Designing a nanobody against a bacterial N-formylglutamate amidohydrolase

Target amidohydrolase: MTQTKIDTLYYTLTRGDSPLVAAAIHNGHEVRHDLKDLFYLTPDERLRQENPYTGRWANLTDNQIIAYYSRFELDLNRPPEKAVYRKPEDAWGLQVWKEELPEEMVEESVGRYERFYKDVKQMLTKLVKDHGCLIVYDLHTYNHKPEGPEGKAADPDENPEVNIGTSNMNREKWAPVVEALTHSLSSYNYRGRHLDVRENVKFKGGHFVHWIHDLFGDDVCAMSISFKKFFMDEWTGEPDEIQVHEIKAALEQTTKPVLKALTEVCQV

Starting nanobody: QLQLVESGGGLVQAGGSMRLSCAASGSVSGHANGWHRQAPGKQRELVAAIISDITSYDDSVKGRFTISRDNTKNTVYLQMNSLKVEDTAVYYCARKEPFSSGFAYWGQGTQVTVSS

Backbone model:
């Protein structure tokens, strides 16, 4: 079947026939030209707070949402009034800009944010109309070495290798889908071991999944899937390419059991 | 309004086969469809479901029942093999209504009776 594509400088939306969508909304590192010299943060400091490689995982399904621009230009996982970091308190103490951004530059970023959400709404609406129910994988990564690449990692008891976020979904209805995802990831033979997969330990979900559930109710199960950066150096951005590939394979193994669970839950 | 009409039920001996049909007044391509059954004195239960090309089955019918569809005839099928007396029920087809908090379109039902 034919895929439909929206391709902009900022994101690509690819719509196929599957009731599964994969999104990588913090994948991007690009910044538009007129902001480039305004950043106080270096490119490496931005990269540490971005989710590189998640876009490479999104083709696990025929429906893909891939962002190319940095969260520091417009954060797609925050509500529109908070999508642009303005002051250090907006960015957990980070000074993002050399000086406060002119309002017209903020308005341009917000306009691009609004176009993204309009296009995604149209895509997801079409898929829900076609299938009746939909699953969204909201793919993320997160940091665990705050004291540098050779420093002590954050406590693994509080920092699972994979965090499944299930905030504001109808958890009772979607339990079989969440359980299928969790079991399939944790059962995958990850290079001779099993991944530590836990629900709602580090994160419960951001704006993107909340927006989806608010808009579509019990027709869509959106789960944030956040990989701890055990597969890369979070300070330099250098990946272990074998592990990036193996994470993709682990996610691909989930699709059949998760979609089987969807067919059962979607009834009634 | 979408309408669903079941056919193909009747009396069959245990071990036999039967195929149920659910004719839809609109396209069935890609949509979430299911077959449910209700035995006397029991609650209605899902037995088979299909979304796109993905199928799922209740454990009691796995390996014996197959859900399928024919997009050119706007029809969803339930092929039932190796029938057992406990498969006796009224069988209903259903399709999920999007944007409706779980509302579905239902057919009128077709009786399947399996005799020993």
């Amino acid at each position: 079947m034919t895929q439909t594509k929206i391709d902009t400088l900022y994101y690509t939306l690819t719509r196929g026939d599957s009731p599964l969508v994969a999104a990588a909304i913090h994948n991007g590192h690009e910044v538009r030209h007129d902001l480039k010299d305004l950043f106080y943060l270096t490119p490496d400091e931005r990269l540490r707070q971005e989710n590189p490689y998640t876009g490479r995982w999104a083709n696990l399904t025929d429906n893909q949402i891939i962002a190319y621009y940095s969260r520091f230009e417009l954060d797609l996982n925050r509500p529109p009034e908070k999508a642009v970091y303005r002051k250090p308190e907006d960015a957990w103490g980070l000074q993002v800009w050399k000086e406060e951004l002119p309002e017209e530059m903020v308005e341009e970023s917000v306009g691009r944010y609004e176009r993204f959400y309009k296009d995604v709404k149209q895509m997801l609406t079409k898929l829900v109309k076609d299938h009746g129910c939909l699953i969204v994988y909201d793919l993320h990564t997160y940091n665990h070495k705050p004291e540098g690449p050779e420093g002590k990692a954050a406590d693994p008891d509080e920092n699972p290798e994979v965090n499944i976020g299930t905030s504001n979904m109808n958890r009772e209805k979607w339990a079989p889908v969440v359980e299928a995802l969790t079991h399939s990831l944790s059962s995958y033979n990850y290079r001779g071991r099993h991944l530590d997969v836990r629900e709602n330990v580090k994160f419960k979900g951001g704006h993107f999944v909340h927006w989806i559930h608010d808009l579509f109710g019990d027709d869509v199960c959106a789960m944030s899937i956040s990989f701890k950066k055990f597969f890369m150096d979070e300070w330099t951005g250098e990946p272990d390419e074998i592990q990036v590939h193996e994470i993709k394979a682990a996610l691909e193994q989930t699709t059949k059991p998760v979609l089987k669970a969807l067919t059962e839950v979607c009834q009634v | 309004q979408l309408q669903l009409v079941e056919s193909g039920g009747g009396l069959v001996q245990a071990g036999g086969s039967m195929r149920l049909s659910c004719a839809a007044s609109g396209s069935v391509s890609g949509h979430a469809n299911g077959w449910h059954r209700q035995a006397p004195g029991k609650q209605r239960e899902l037995v088979a479901a299909i979304i796109s090309d993905i199928t799922s089955y209740d454990d009691s019918v796995k390996g014996r029942f197959t859900i399928s569809r024919d997009n050119t005839k706007n029809t969803v099928y339930l092929q039932m093999n190796s029938l057992k007396v406990e498969d006796t029920a009224v069988y209903y087809c259903a399709r999920k209504e999007p944007f409706s908090s779980g509302f579905a379109y239902w057919g009128q039902g077709t009786q399947v009776t399996v005799s020993s």

The site joins the target's helices around Val128 and Thr263 with loop residues such as Pro19, Gly132 and Asp219, and with the C-terminal tail. The binder's CDR1 backbone hydrogen-bonds to target His131, while CDR2 lies against target Pro19 and the helix carrying Thr263. In CDR3, binder Lys96 forms a salt bridge with target Asp219, and binder Phe99 rests on target Thr125, Val128, Lys129 and Phe216.

All structures and binding effects here are computed predictions, not laboratory measurements. Mutations are always in the binder, and numbering runs sequentially along each chain rather than by an antibody scheme. Each mutant is built on and compared with the working design, the best so far.

What's the verdict on S29D, N33H, I54M and S56P?

Result: Unfavourable, with far weaker predicted binding. The nanobody settles in a different pose. Binder Ile54 lies against target Pro19, Leu259, Lys260 and Thr263, whereas its methionine replacement meets target Trp235. Binder positions 33 and 56 lose their hydrogen bonds to target Gln267 and Glu264. The starting nanobody remains the working design.

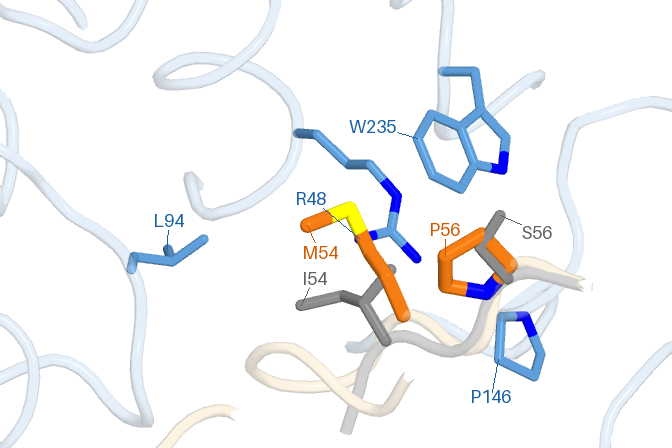
I54M and S56P near target Arg48, Leu94, Pro146 and Trp235, with the old binder overlaid on the mutant's pose, old side chains gray, new ones orange and target residues blue. Dashes in these pictures mark polar contacts in a single prediction; the text goes by what most predictions agree on, which may be fewer bonds.

Do A49V, Y57F and K96E weaken or strengthen binding to the target?

Result: They are predicted to weaken it greatly, and are dropped. No reliable pose emerges. Binder Lys96 normally pairs with target Asp219, so a glutamate there plausibly brings repulsion. Valine could also crowd the spot where binder Ala49 meets target Thr263 and Gln267.

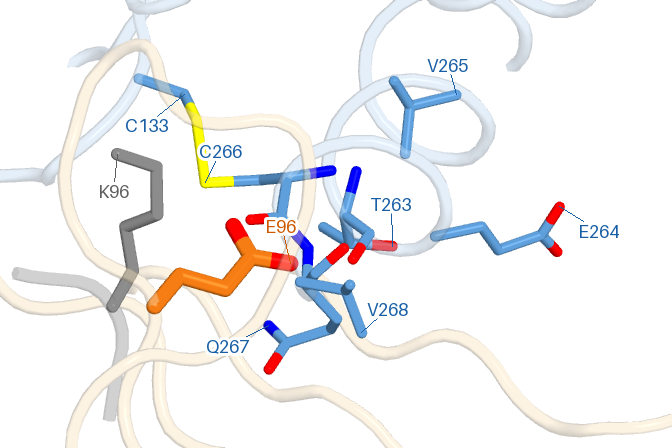
K96E, overlaid on the working design's pose, with target Cys133 and Thr263 through Val268.

Would S29N, N33D and A94S be a gain or a loss for binding?

Result: A large predicted loss, so the working design stands. The mutant cannot be placed with confidence. The original residues have light contacts, apart from a hydrogen bond between binder Asn33's backbone and target Gln267, and these do not explain so large a drop.

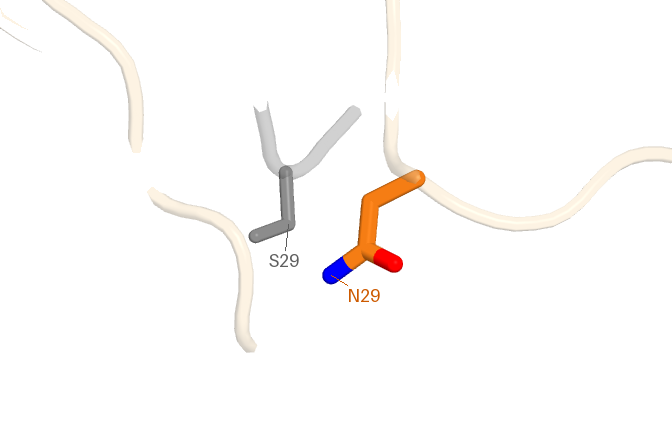
S29N, overlaid on the working design's pose, with no target residue close enough to draw.

Do H31K and S52G reduce binding to the target?

Result: No, they increase predicted binding, and both enter the working design. Binder Lys31 hydrogen-bonds to the backbone of target Lys129 instead of Asp130, while still leaning on Asp130. Binder Gly52 gives up the serine's contact with target Pro19. Elsewhere, binder His36 gains a hydrogen bond to target Gln267, and binder Ser56 switches its own from target Glu264 to Thr263 and reaches target Lys260. The interface may be seating better, though neither mutation can be credited alone.

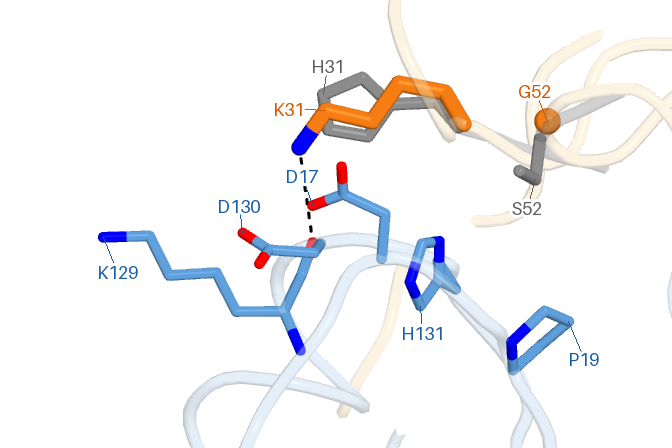
H31K and S52G with target Asp17, Pro19, Lys129, Asp130 and His131.

What's the verdict on N33M and F103K?

Result: Neutral. Predicted binding is about unchanged, and the pair is not adopted. Binder position 33 only grazes target Gln267 with either side chain, and position 103 has no lasting contact, which may explain the tolerance. Binder Ile51 and Pro98 lose touch with target Cys266 and Gly132, respectively.

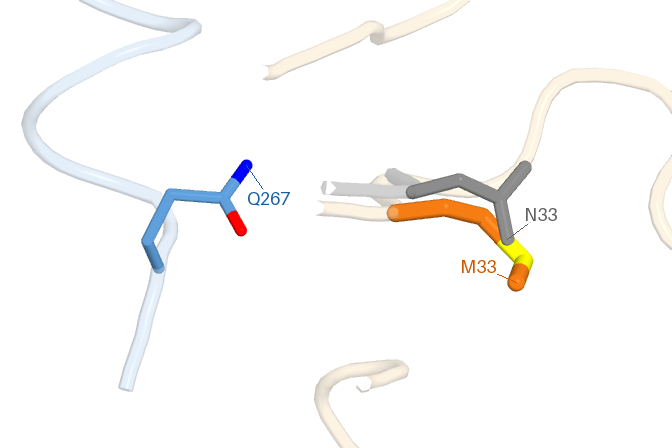
N33M with target Gln267.

Do G30Q, G34Q, I51W and F99R weaken or strengthen binding?

Result: They weaken it sharply in the prediction, and none is kept. There is no dependable pose to inspect. Binder Ile51 nestles among target Pro19, His131, Leu262, Thr263 and Cys266, where tryptophan may be too bulky. Arginine at binder position 99 would also put a charge against the target's nonpolar Val128 and Phe216.

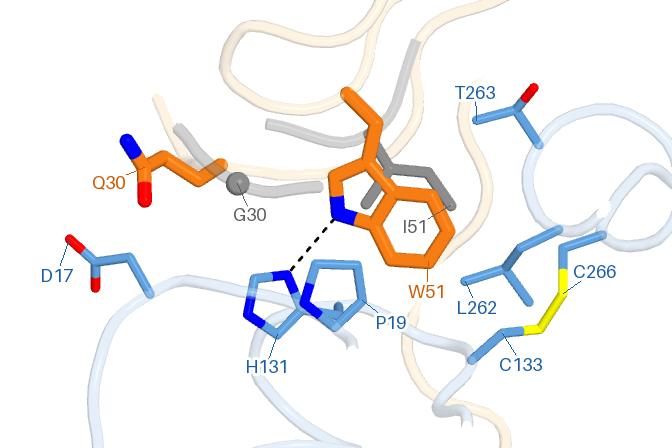
I51W and G30Q with target Pro19, His131, Leu262, Thr263 and Cys266.

Would G34D and S56L be a gain or a loss?

Result: A heavy loss in modelled binding, and both are set aside. The pose is uncertain, but leucine lacks the hydroxyl that binder Ser56 offers beside target Lys260, Thr263 and Glu264. Aspartate adds bulk and charge where binder Gly34 skims target Gln267. Either could be responsible.

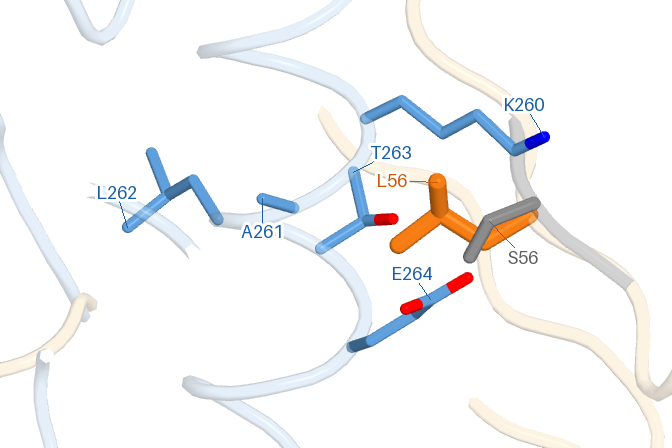
S56L, overlaid on the working design's pose, with target Lys260 through Glu264.

Do I54Y, T55Q and F99M reduce binding?

Result: Yes, predicted binding falls steeply, and the working design is unchanged. Binder Met99 keeps the contact with target Phe216 and the backbone hydrogen bond to target Asp219, but loses target Val128 and Lys129. Binder Tyr54 trades target Pro19 and Thr263 for Lys256, binder Gln55 stays marginal, and binder His36 loses its bond to target Gln267. A flat ring may cover the patch better than methionine does, though F99M is not tested alone.

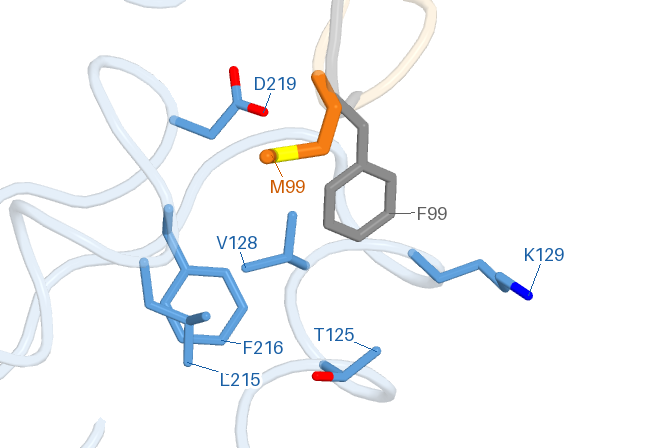
F99M with target Thr125, Val128, Lys129, Phe216 and Asp219.

What's the verdict on N33L, I54L, S56N and K96F?

Result: Unfavourable, with much weaker computed binding, so all are discarded. The model finds no convincing placement. Phenylalanine cannot replace the salt bridge from binder Lys96 to target Asp219. That is a likely cause, although the CDR2 mutations could also disturb the fit around target Thr263.

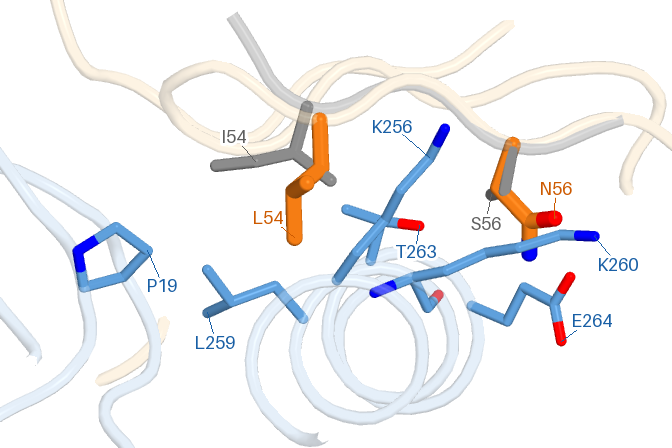
S56N and I54L, overlaid on the working design's pose, with target Pro19, Leu259, Lys260, Thr263 and Glu264.

Do G30P and T55I weaken or strengthen binding?

Result: They weaken predicted binding severely and are left behind. No trustworthy pose remains. Binder Gly30 hydrogen-bonds through its backbone to target His131, and proline, which is rigid and lacks an amide hydrogen, may disrupt that arrangement. Binder Thr55 only brushes target Lys260 and Thr263, but its replacement may contribute.

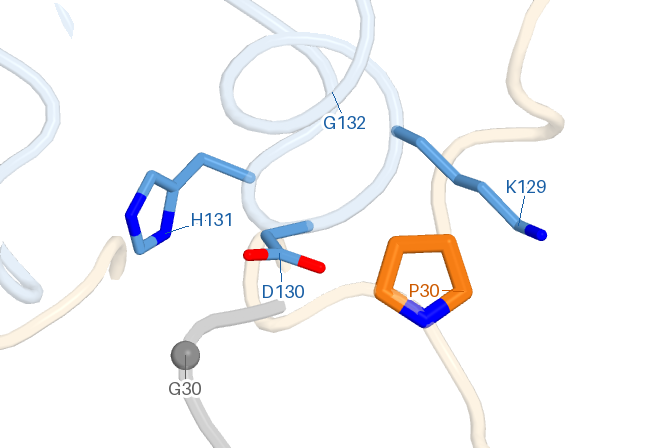
G30P, overlaid on the working design's pose, with target Lys129 through Gly132.

Would K31N, A32L, I54V and S100G be a gain or a loss?

Result: A large loss is predicted, and none carries forward. The mutant's position on the target is unresolved. The shorter asparagine may miss the backbone of target Lys129 that binder Lys31 reaches, and leucine may crowd the place where binder Ala32's backbone bonds to target Gln267.

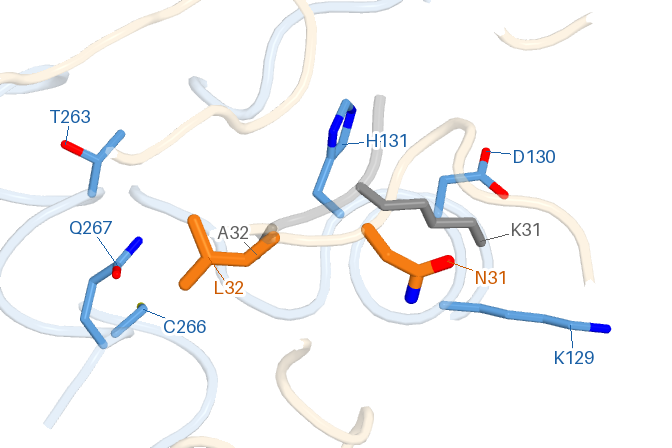
A32L and K31N with target Lys129, Asp130, His131 and Gln267.

Do S29K, N33M, I54T and F103K reduce binding?

Result: No, they increase it in the prediction, and all four join the working design. Binder Thr54 keeps target Leu259 and exchanges Pro19 and Thr263 for Lys260. Binder Ala104 now rests on target Val268, and binder Lys96 adds a hydrogen bond to the backbone of target Gly132, although binder Ala32 and His36 lose theirs to target Gln267. Since N33M and F103K are neutral as a pair, S29K or I54T probably matters, perhaps in concert with them. Binder Lys29 only grazes target Asp130, making I54T the more visible candidate.

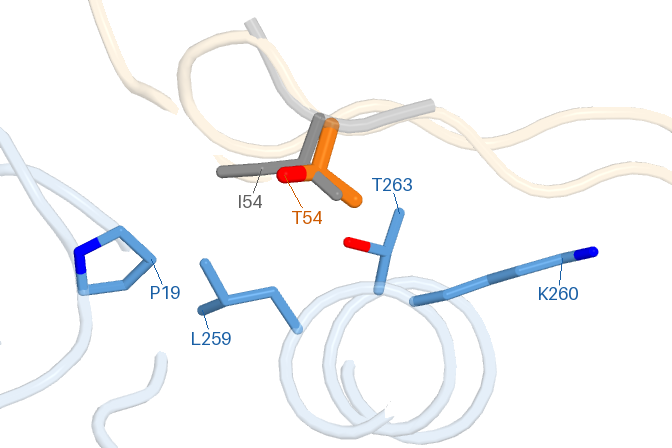
I54T with target Pro19, Leu259, Lys260 and Thr263.

What's the verdict on K29Y, E97K and S100E?

Result: Favourable: predicted binding improves, and all three are kept. Binder Tyr29 lies against target Asp17 and hydrogen-bonds to it, giving a marginal position a definite contact. Binder Lys97 has no steady partner, and binder Glu100 hardly meets target Asp219. The tyrosine is the likeliest contributor, though it is not isolated.

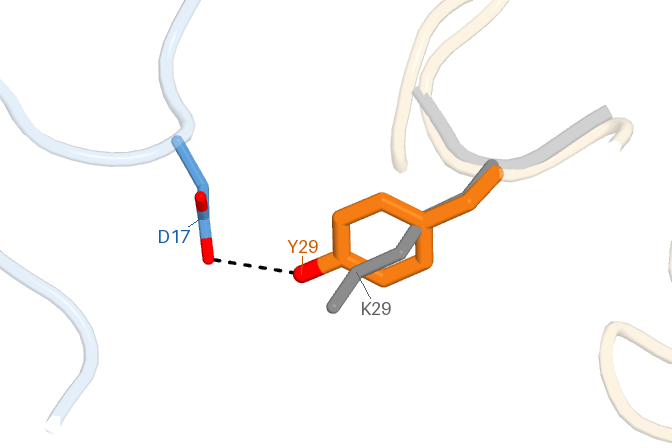
K29Y with target Asp17.

Do K31H and T54I weaken or strengthen binding?

Result: They weaken predicted binding, so binder Lys31 and Thr54 stay. Histidine moves the hydrogen bond from the backbone of target Lys129 to that of Asp130 and leans on that residue, while isoleucine regains target Pro19. The added contact does not explain the decline, but the outcome suggests that at least one of the displaced residues is useful.

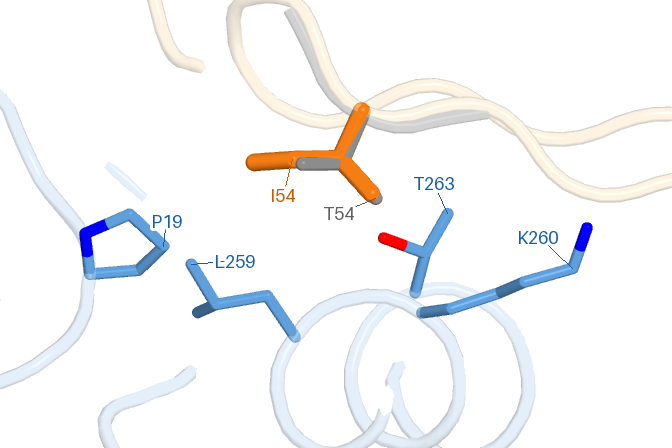
T54I with target Pro19, Leu259, Lys260 and Thr263.

The best design overall is the working design reached with K29Y, E97K and S100E: QLQLVESGGGLVQAGGSMRLSCAASGSVYGKAMGWHRQAPGKQRELVAAIIGDTTSYDDSVKGRFTISRDNTKNTVYLQMNSLKVEDTAVYYCARKKPFESGKAYWGQGTQVTVSS

It differs from the start by S29Y, H31K, N33M, S52G, I54T, E97K, S100E and F103K. Its predicted binding is far better, and its interface is modelled with confidence.

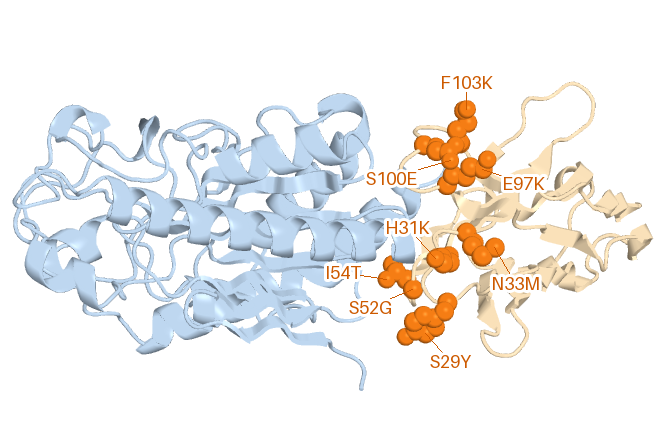
The final complex, with the target pale blue, the binder pale orange and side chains that differ from the start as orange spheres.

The predictions favour a binder that grips both target helices and the neighbouring loops. In CDR3, that means a positive Lys96 for target Asp219, with Pro98 and an aromatic Phe99 over target Val128 and Lys129. In CDR2, they favour a small Ala49, an aliphatic Ile51 and small polar Thr54 and Ser56 along target Leu259 to Glu264. In CDR1, they favour compact Gly30 and Ala32 for backbone bonds to target His131, a long Lys31 for the backbone of target Lys129, and Tyr29 for target Asp17. Binder Leu46, Ala104 and Trp106 cover the target's tail.

The predictions argue against removing the positive charge at binder position 96 or the ring at 99, enlarging 30, 32, 34 or 51, and replacing Ser56. Each of these warnings comes from mutations made in groups, so each remains an inference.